User: A phenylalanine on a loop marks the site I'm studying on a phage tail terminator-like protein from Pseudomonas. What makes a minibinder suit it?

Target: MSELFNVRAALRQRLLQVAGLPTGHAWENEGYDPTPGTPWLKEKLMPASTTVASFGSNGASDGLLRDDGVWQITVFYPAGKGTKAAEQMASAICQAFRPGLSGFMTYGETTVVSRKAQAGPAMPEPDWYGIPISVTYYLHRPNS

Starting binder: MTLDEVEAELRELAAEHPEKLSPIATPYLVWENVRYTAKEEGRGMTEEERAFFAGEIEKIRAA

Co-folded model of the target and the binder:
Amino acid sequence: MSELFNVRAALRQRLLQVAGLPTGHAWENEGYDPTPGTPWLKEKLMPASTTVASFGSNGASDGLLRDDGVWQITVFYPAGKGTKAAEQMASAICQAFRPGLSGFMTYGETTVVSRKAQAGPAMPEPDWYGIPISVTYYLHRPNS
Amino acid sequence: MTLDEVEAELRELAAEHPEKLSPIATPYLVWENVRYTAKEEGRGMTEEERAFFAGEIEKIRAA
């Protein structure tokens, strides 16, 4: 069974709790046409590696794998209206995914941990001012 | 309780109770994240972090 849906679901569930989140959602591989003037976001899940987890190791019988990856959210705000709304939203998203005790999310039997949440350089376009946020995540899952 | 002591306790629990590996793995994931954060901030665990791990370890032992 693929853990990818559970990973995305856990991350999305946390994102949807952010107060004031843009109401337009371009979920990966779903159609979405932005409404002019209405803030929106898109997301992309980028799995990176699977390794044998270091925890519980007394040899191959540990039964845990570690998955690592990046979940990228890009928020888009109307161009030409300054930077504050986008910057405040990017900061709020980074705070929602901050590491530490606040940095784990559960969907089903999958617990996903965010190690780092970082805004990248703004991406201005003719109609939109975009800020990407990269959430670096990891999880353990059974090796069975 | 220190970060090293939390790791040692969780590894001991996993070795002694392989049937509890799944509930032990969750606080271990959190431990890795807290260790990384504490190291980045140049600090030990907060009181909240210590209480979390003590509570999780107690739950695992009682289960």

Model: Every structure and binding outcome here is computed, and none is measured. Each step is compared with the incumbent, the best design so far. At first that is the starting binder, which has no reliable placement on the target.

User: What happens to predicted affinity when A25F enters the binder?

Model: A25, in helix 2, has no assignable contacts. Predicted affinity falls. The variant also lacks a dependable pose, so contacts cannot explain why, and the start remains the incumbent.

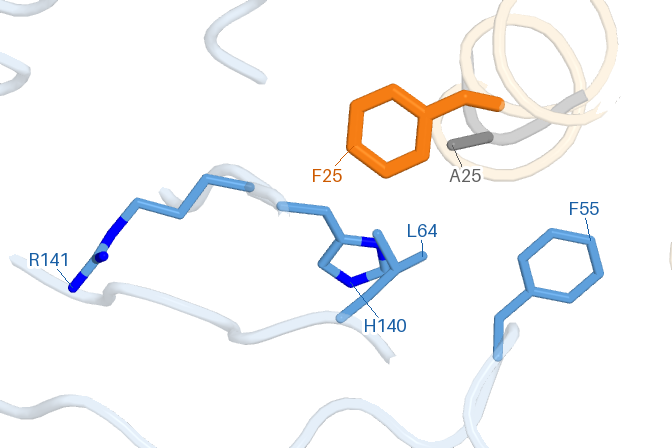
A25F near target F55, L64 and H140, with the old side chain gray, the new one orange and target residues blue. Only one of the repeated predictions is pictured each time, with dashes for its possible hydrogen bonds; the discussion ignores those that don't recur across predictions.

User: Is T26Q+V30I+G44E predicted to bind less well than the incumbent?

Model: T26 and V30 sit in helix 2 and G44 in a loop, all without known partners. Modelled binding is about the same. The placement stays uncertain, and these swaps are dropped.

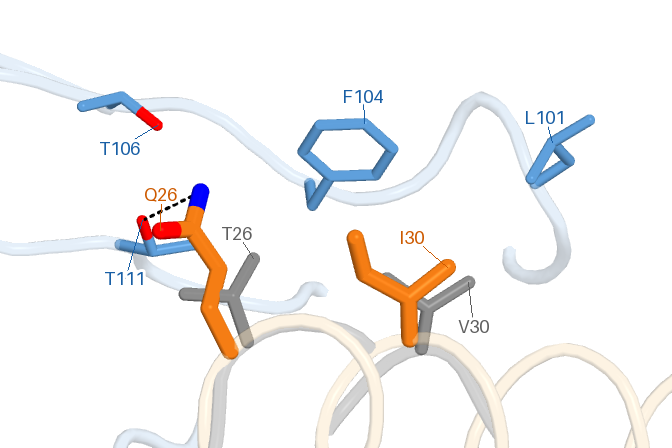
V30I and T26Q near target L101, F104 and T111.

User: Does L29A retain less predicted affinity?

Model: L29, also in helix 2, has no defined contacts. The variant is predicted to hold more, and becomes the incumbent. A pose emerges, with A29 against target H140 and its backbone hydrogen-bonded to target Y138. Leucine is probably too bulky to let the helix come this close.

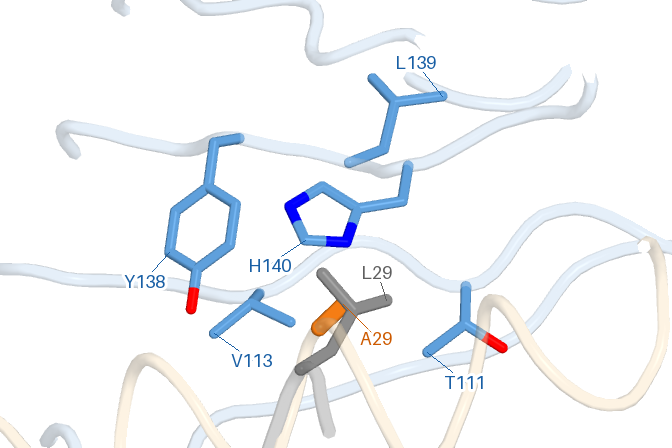
L29A near target V113, Y138 and H140.

User: After L21F, is the binder expected to attach better?

Model: L21, in helix 2, rests against target G63, L64 and P142. Expected attachment is far worse, and the pose becomes unreliable. The rigid ring may not fit where leucine does, so L21 stays.

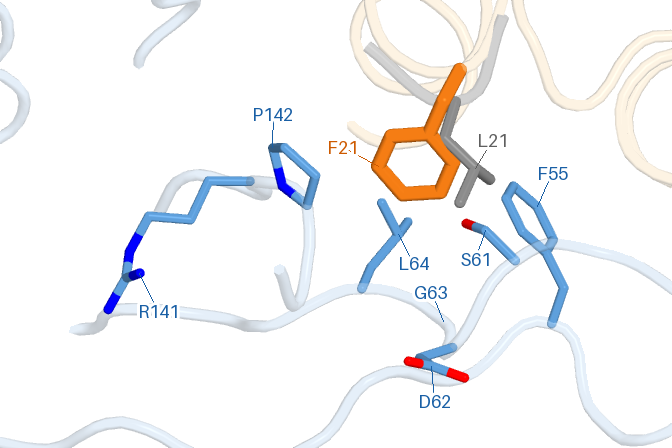
L21F near target G63, L64 and P142.

User: What does V30P do to computed affinity?

Model: V30, in helix 2, lies against target F104. Computed affinity falls sharply, leaving no clear placement. Proline lacks the backbone amide hydrogen and probably distorts the helix beside A29. The swap is discarded.

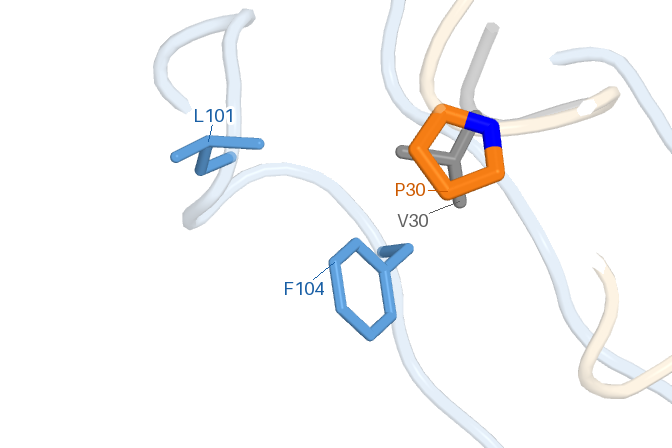
V30P near target L101 and F104.

User: Does T26V bind less well in the model?

Model: T26 touches target T111 and hydrogen-bonds to it. The variant is predicted to bind better and is kept. Valine preserves the packing without the bond, suggesting that a similarly shaped nonpolar group, cheaper to remove from water, serves better here.

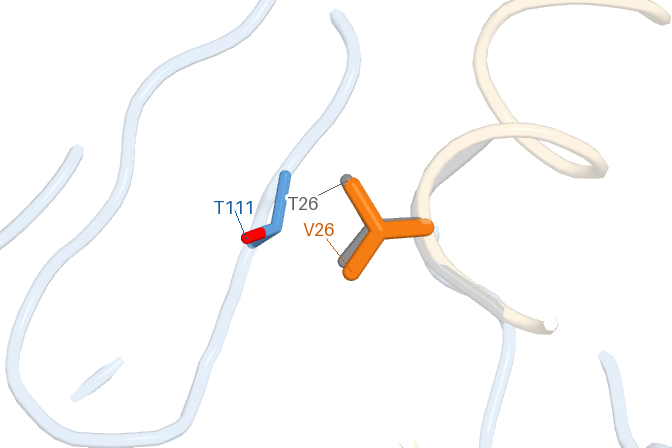
T26V beside target T111.

User: Does V26Q retain less computed affinity?

Model: V26 has that nonpolar contact with target T111. The variant retains less computed affinity, although glutamine touches T111 and hydrogen-bonds to both it and the backbone of target E109. Those bonds may not repay the cost of ordering and desolvating a long polar side chain. Valine stays.

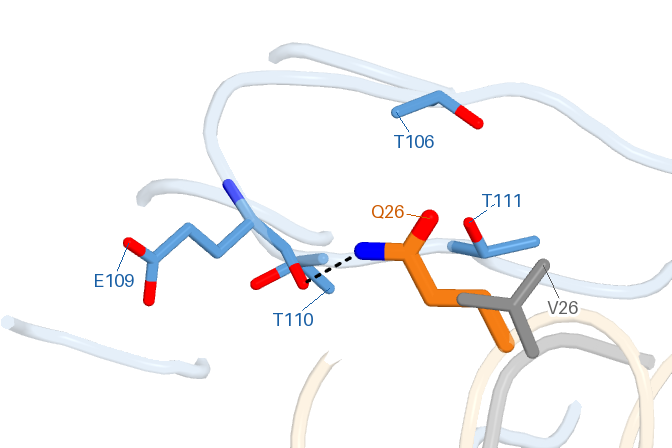
V26Q near target E109 and T111.

User: Is attachment predicted to improve after L21T+A29E+E49Q?

Model: L21 meets target G63 and L64, A29 meets target Y138 and H140, and E49, in helix 3, meets target L101. Predicted attachment is far worse, with no trustworthy pose, and the set is dropped. Crowding at position 29 is plausible, but no swap is isolated.

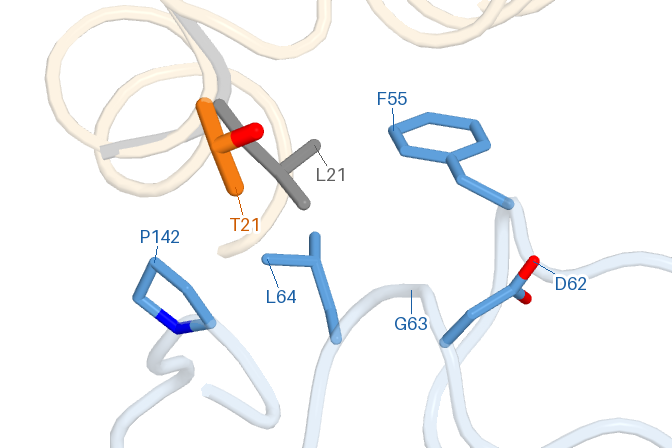
L21T, overlaid on the earlier design's pose, near target G63, L64 and P142.

User: What happens to modelled affinity with I24E?

Model: I24, in helix 2, leans on the target's loop phenylalanine, F55. Modelled affinity drops steeply, and the binder has no settled position. A carboxylate is probably a poor substitute for hydrocarbon against that ring. I24 remains.

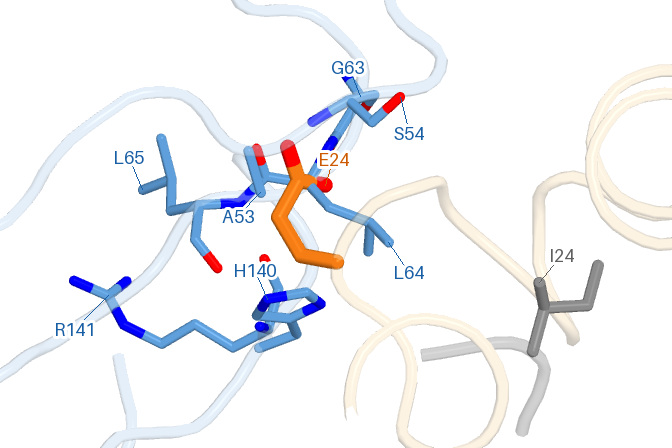
I24E, overlaid on the earlier design's pose, near target S54, L64 and H140.

User: Is V30I alone expected to bind less well?

Model: V30 contacts target F104. The variant is expected to bind better and takes over. Isoleucine meets the same ring, perhaps more snugly with its extra carbon. The earlier set containing this swap shows no gain, possibly because it still has L29, or because its other swaps interfere.

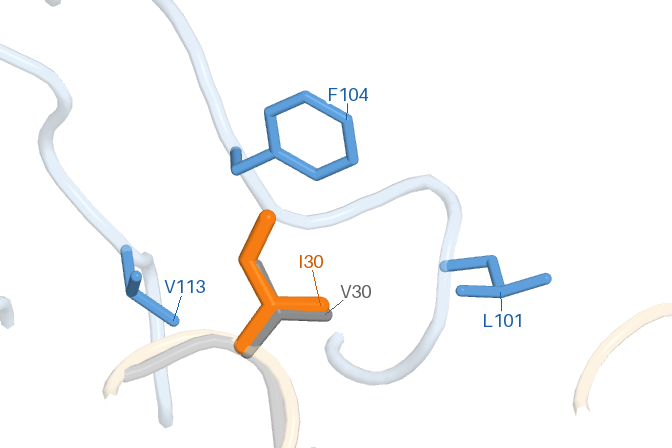
V30I near target L101, F104 and V113.

User: Does T37V retain less predicted affinity?

Model: T37, in helix 2, only grazes target P99 and G100. The variant is predicted to hold more and carries forward. Valine settles against both, and trading a hydroxyl for a methyl likely suits a stretch of loop without polar side chains.

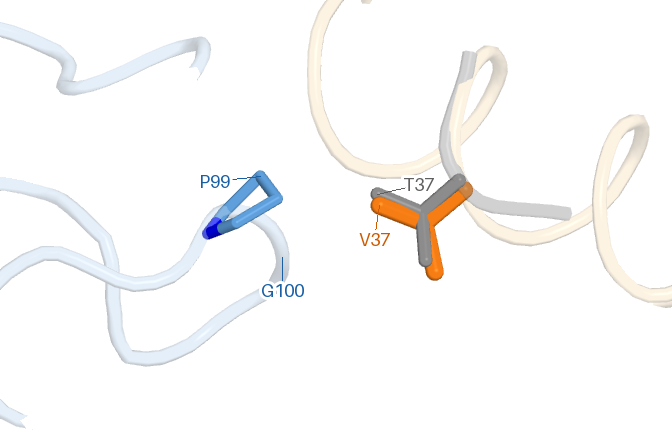
T37V beside target P99 and G100.

User: After S22L, is modelled attachment better?

Model: S22, in helix 2, touches target P142. Modelled attachment is worse, so serine stays. Leucine touches the same proline and gains no partner, and the contacts do not explain the loss.

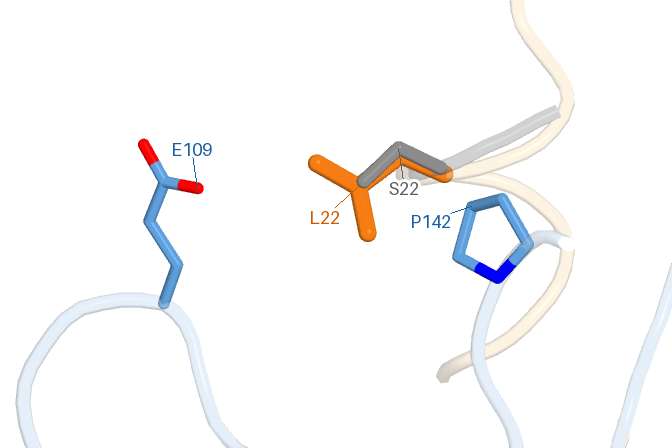
S22L near target E109 and P142.

User: How does predicted affinity respond to E9K?

Model: E9, in helix 1, makes no lasting contact with the target. Predicted affinity holds about steady. Lysine finds no partner either, which may be why reversing the charge matters little. Binder L21 picks up a contact with target P142, but the incumbent stands.

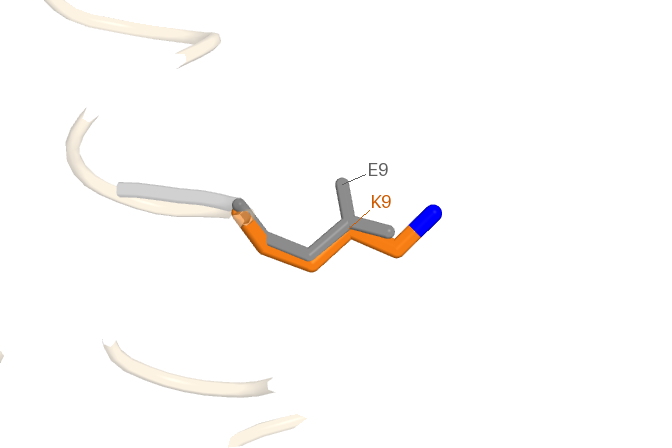
E9K, with no target residue near enough to draw.

User: Is F52T predicted to bind less well?

Model: F52, in helix 3, lies against target L101 and F104. Predicted binding is far weaker. Threonine reaches only L101, while binder V34 loses target L101 and binder V37 loses target G100. The large ring seems to support the surrounding packing, and it is retained.

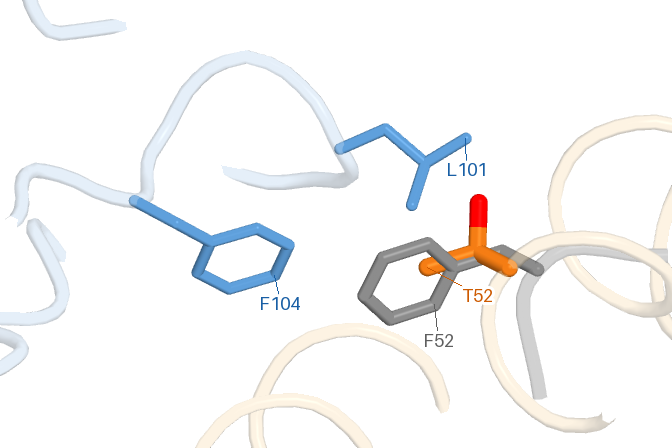
F52T near target L101 and F104.

User: Does E32V+Y36M+T46N retain less computed affinity?

Model: In helix 2, E32 forms a salt bridge with target R66 and both touches and hydrogen-bonds to target H140. Y36, further along, and T46, in a loop, have no consistent partners. Computed affinity is higher, and the whole set is kept. V32 now meets target Y138, M36 reaches target P99 and R115, and N46 remains unengaged. Added nonpolar packing may outweigh the lost polar bonds, though no single swap can be credited.

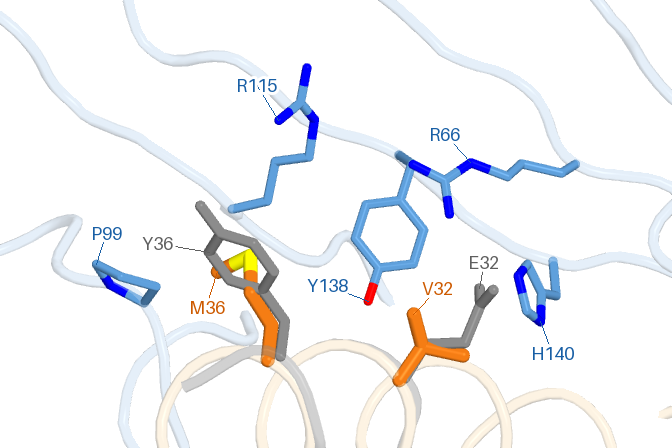
E32V and Y36M near target R66, P99, R115, Y138 and H140.

User: After E48I, is the binder expected to attach better?

Model: E48, in helix 3, rests on target L101. Expected attachment is worse, and glutamate stays. Isoleucine only brushes L101, so reach may matter more here than hydrophobicity.

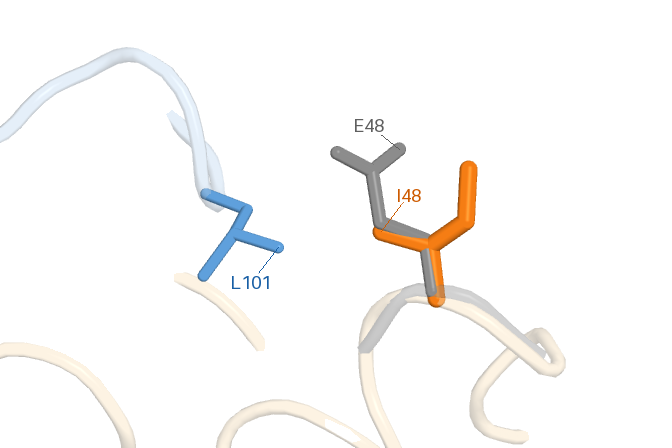
E48I beside target L101.

User: What happens to predicted affinity with L10Y+R11K+A29R?

Model: L10 and R11, in helix 1, contact target F55, while A29 sits against target H140 and bonds to Y138. Predicted affinity falls heavily, no convincing pose remains, and the set is rejected. Arginine may overfill position 29, although the helix 1 swaps could contribute.

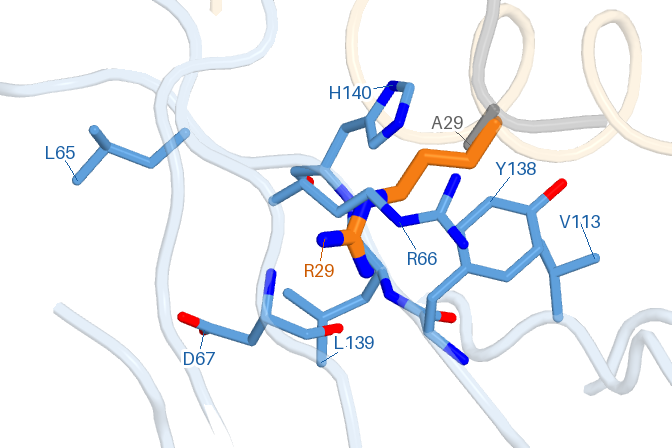
A29R, overlaid on the earlier design's pose, near target R66, Y138 and H140.

User: Does R11K+A29P+E49R bind less well in the model?

Model: R11 meets target F55, A29 meets target Y138 and H140, and E49 meets target L101. Modelled binding is far weaker and the placement unresolved, so the incumbent holds. Proline could disrupt helix 2, but its effect cannot be separated from the others.

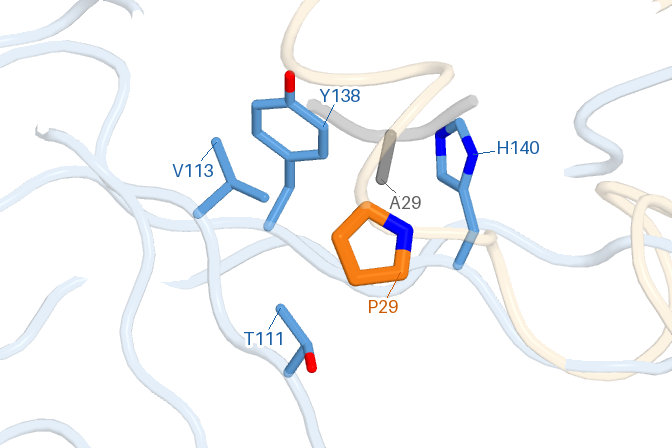
A29P, overlaid on the earlier design's pose, near target V113, Y138 and H140.

User: Which design comes out best overall?

Model: The one carrying T26V+L29A+V30I+E32V+Y36M+T37V+T46N. It is predicted to bind far better than the start, with a confidently modelled interface.

Final binder: MTLDEVEAELRELAAEHPEKLSPIAVPYAIWVNVRMVAKEEGRGMNEEERAFFAGEIEKIRAA

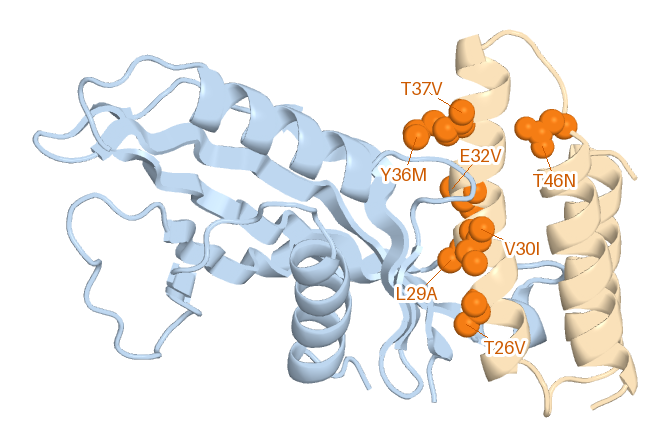
The final complex, with the target pale blue, the binder pale orange and side chains that differ from the start as orange spheres.

User: So what does this target want from a binder?

Model: The predictions favor a helix lying close against the target's strands, with a small alanine at binder position 29 next to target Y138 and H140. Binder A25 and Y28 add packing on target L64 and H140, and binder N33 hydrogen-bonds to target Y138 and the backbone of S114, though Y28 and N33 are never varied.

Around that center they favor well-fitted nonpolar side chains: L21 on target G63 and L64, I24 on target F55, V26 on target T111, I30 on target F104, V37 on target P99 and G100, and the aromatic F52 across target L101 and F104. Binder V32 and M36 are supported only as part of a set. Hydrophobicity alone is not enough, since S22 and E48 both outperform their greasier replacements.

The predictions disfavor extra bulk at binder positions 21, 22, 25 and 29, proline within helix 2, a negative charge at 24, a small residue at 52, and polar side chains at 26, even ones that make hydrogen bonds.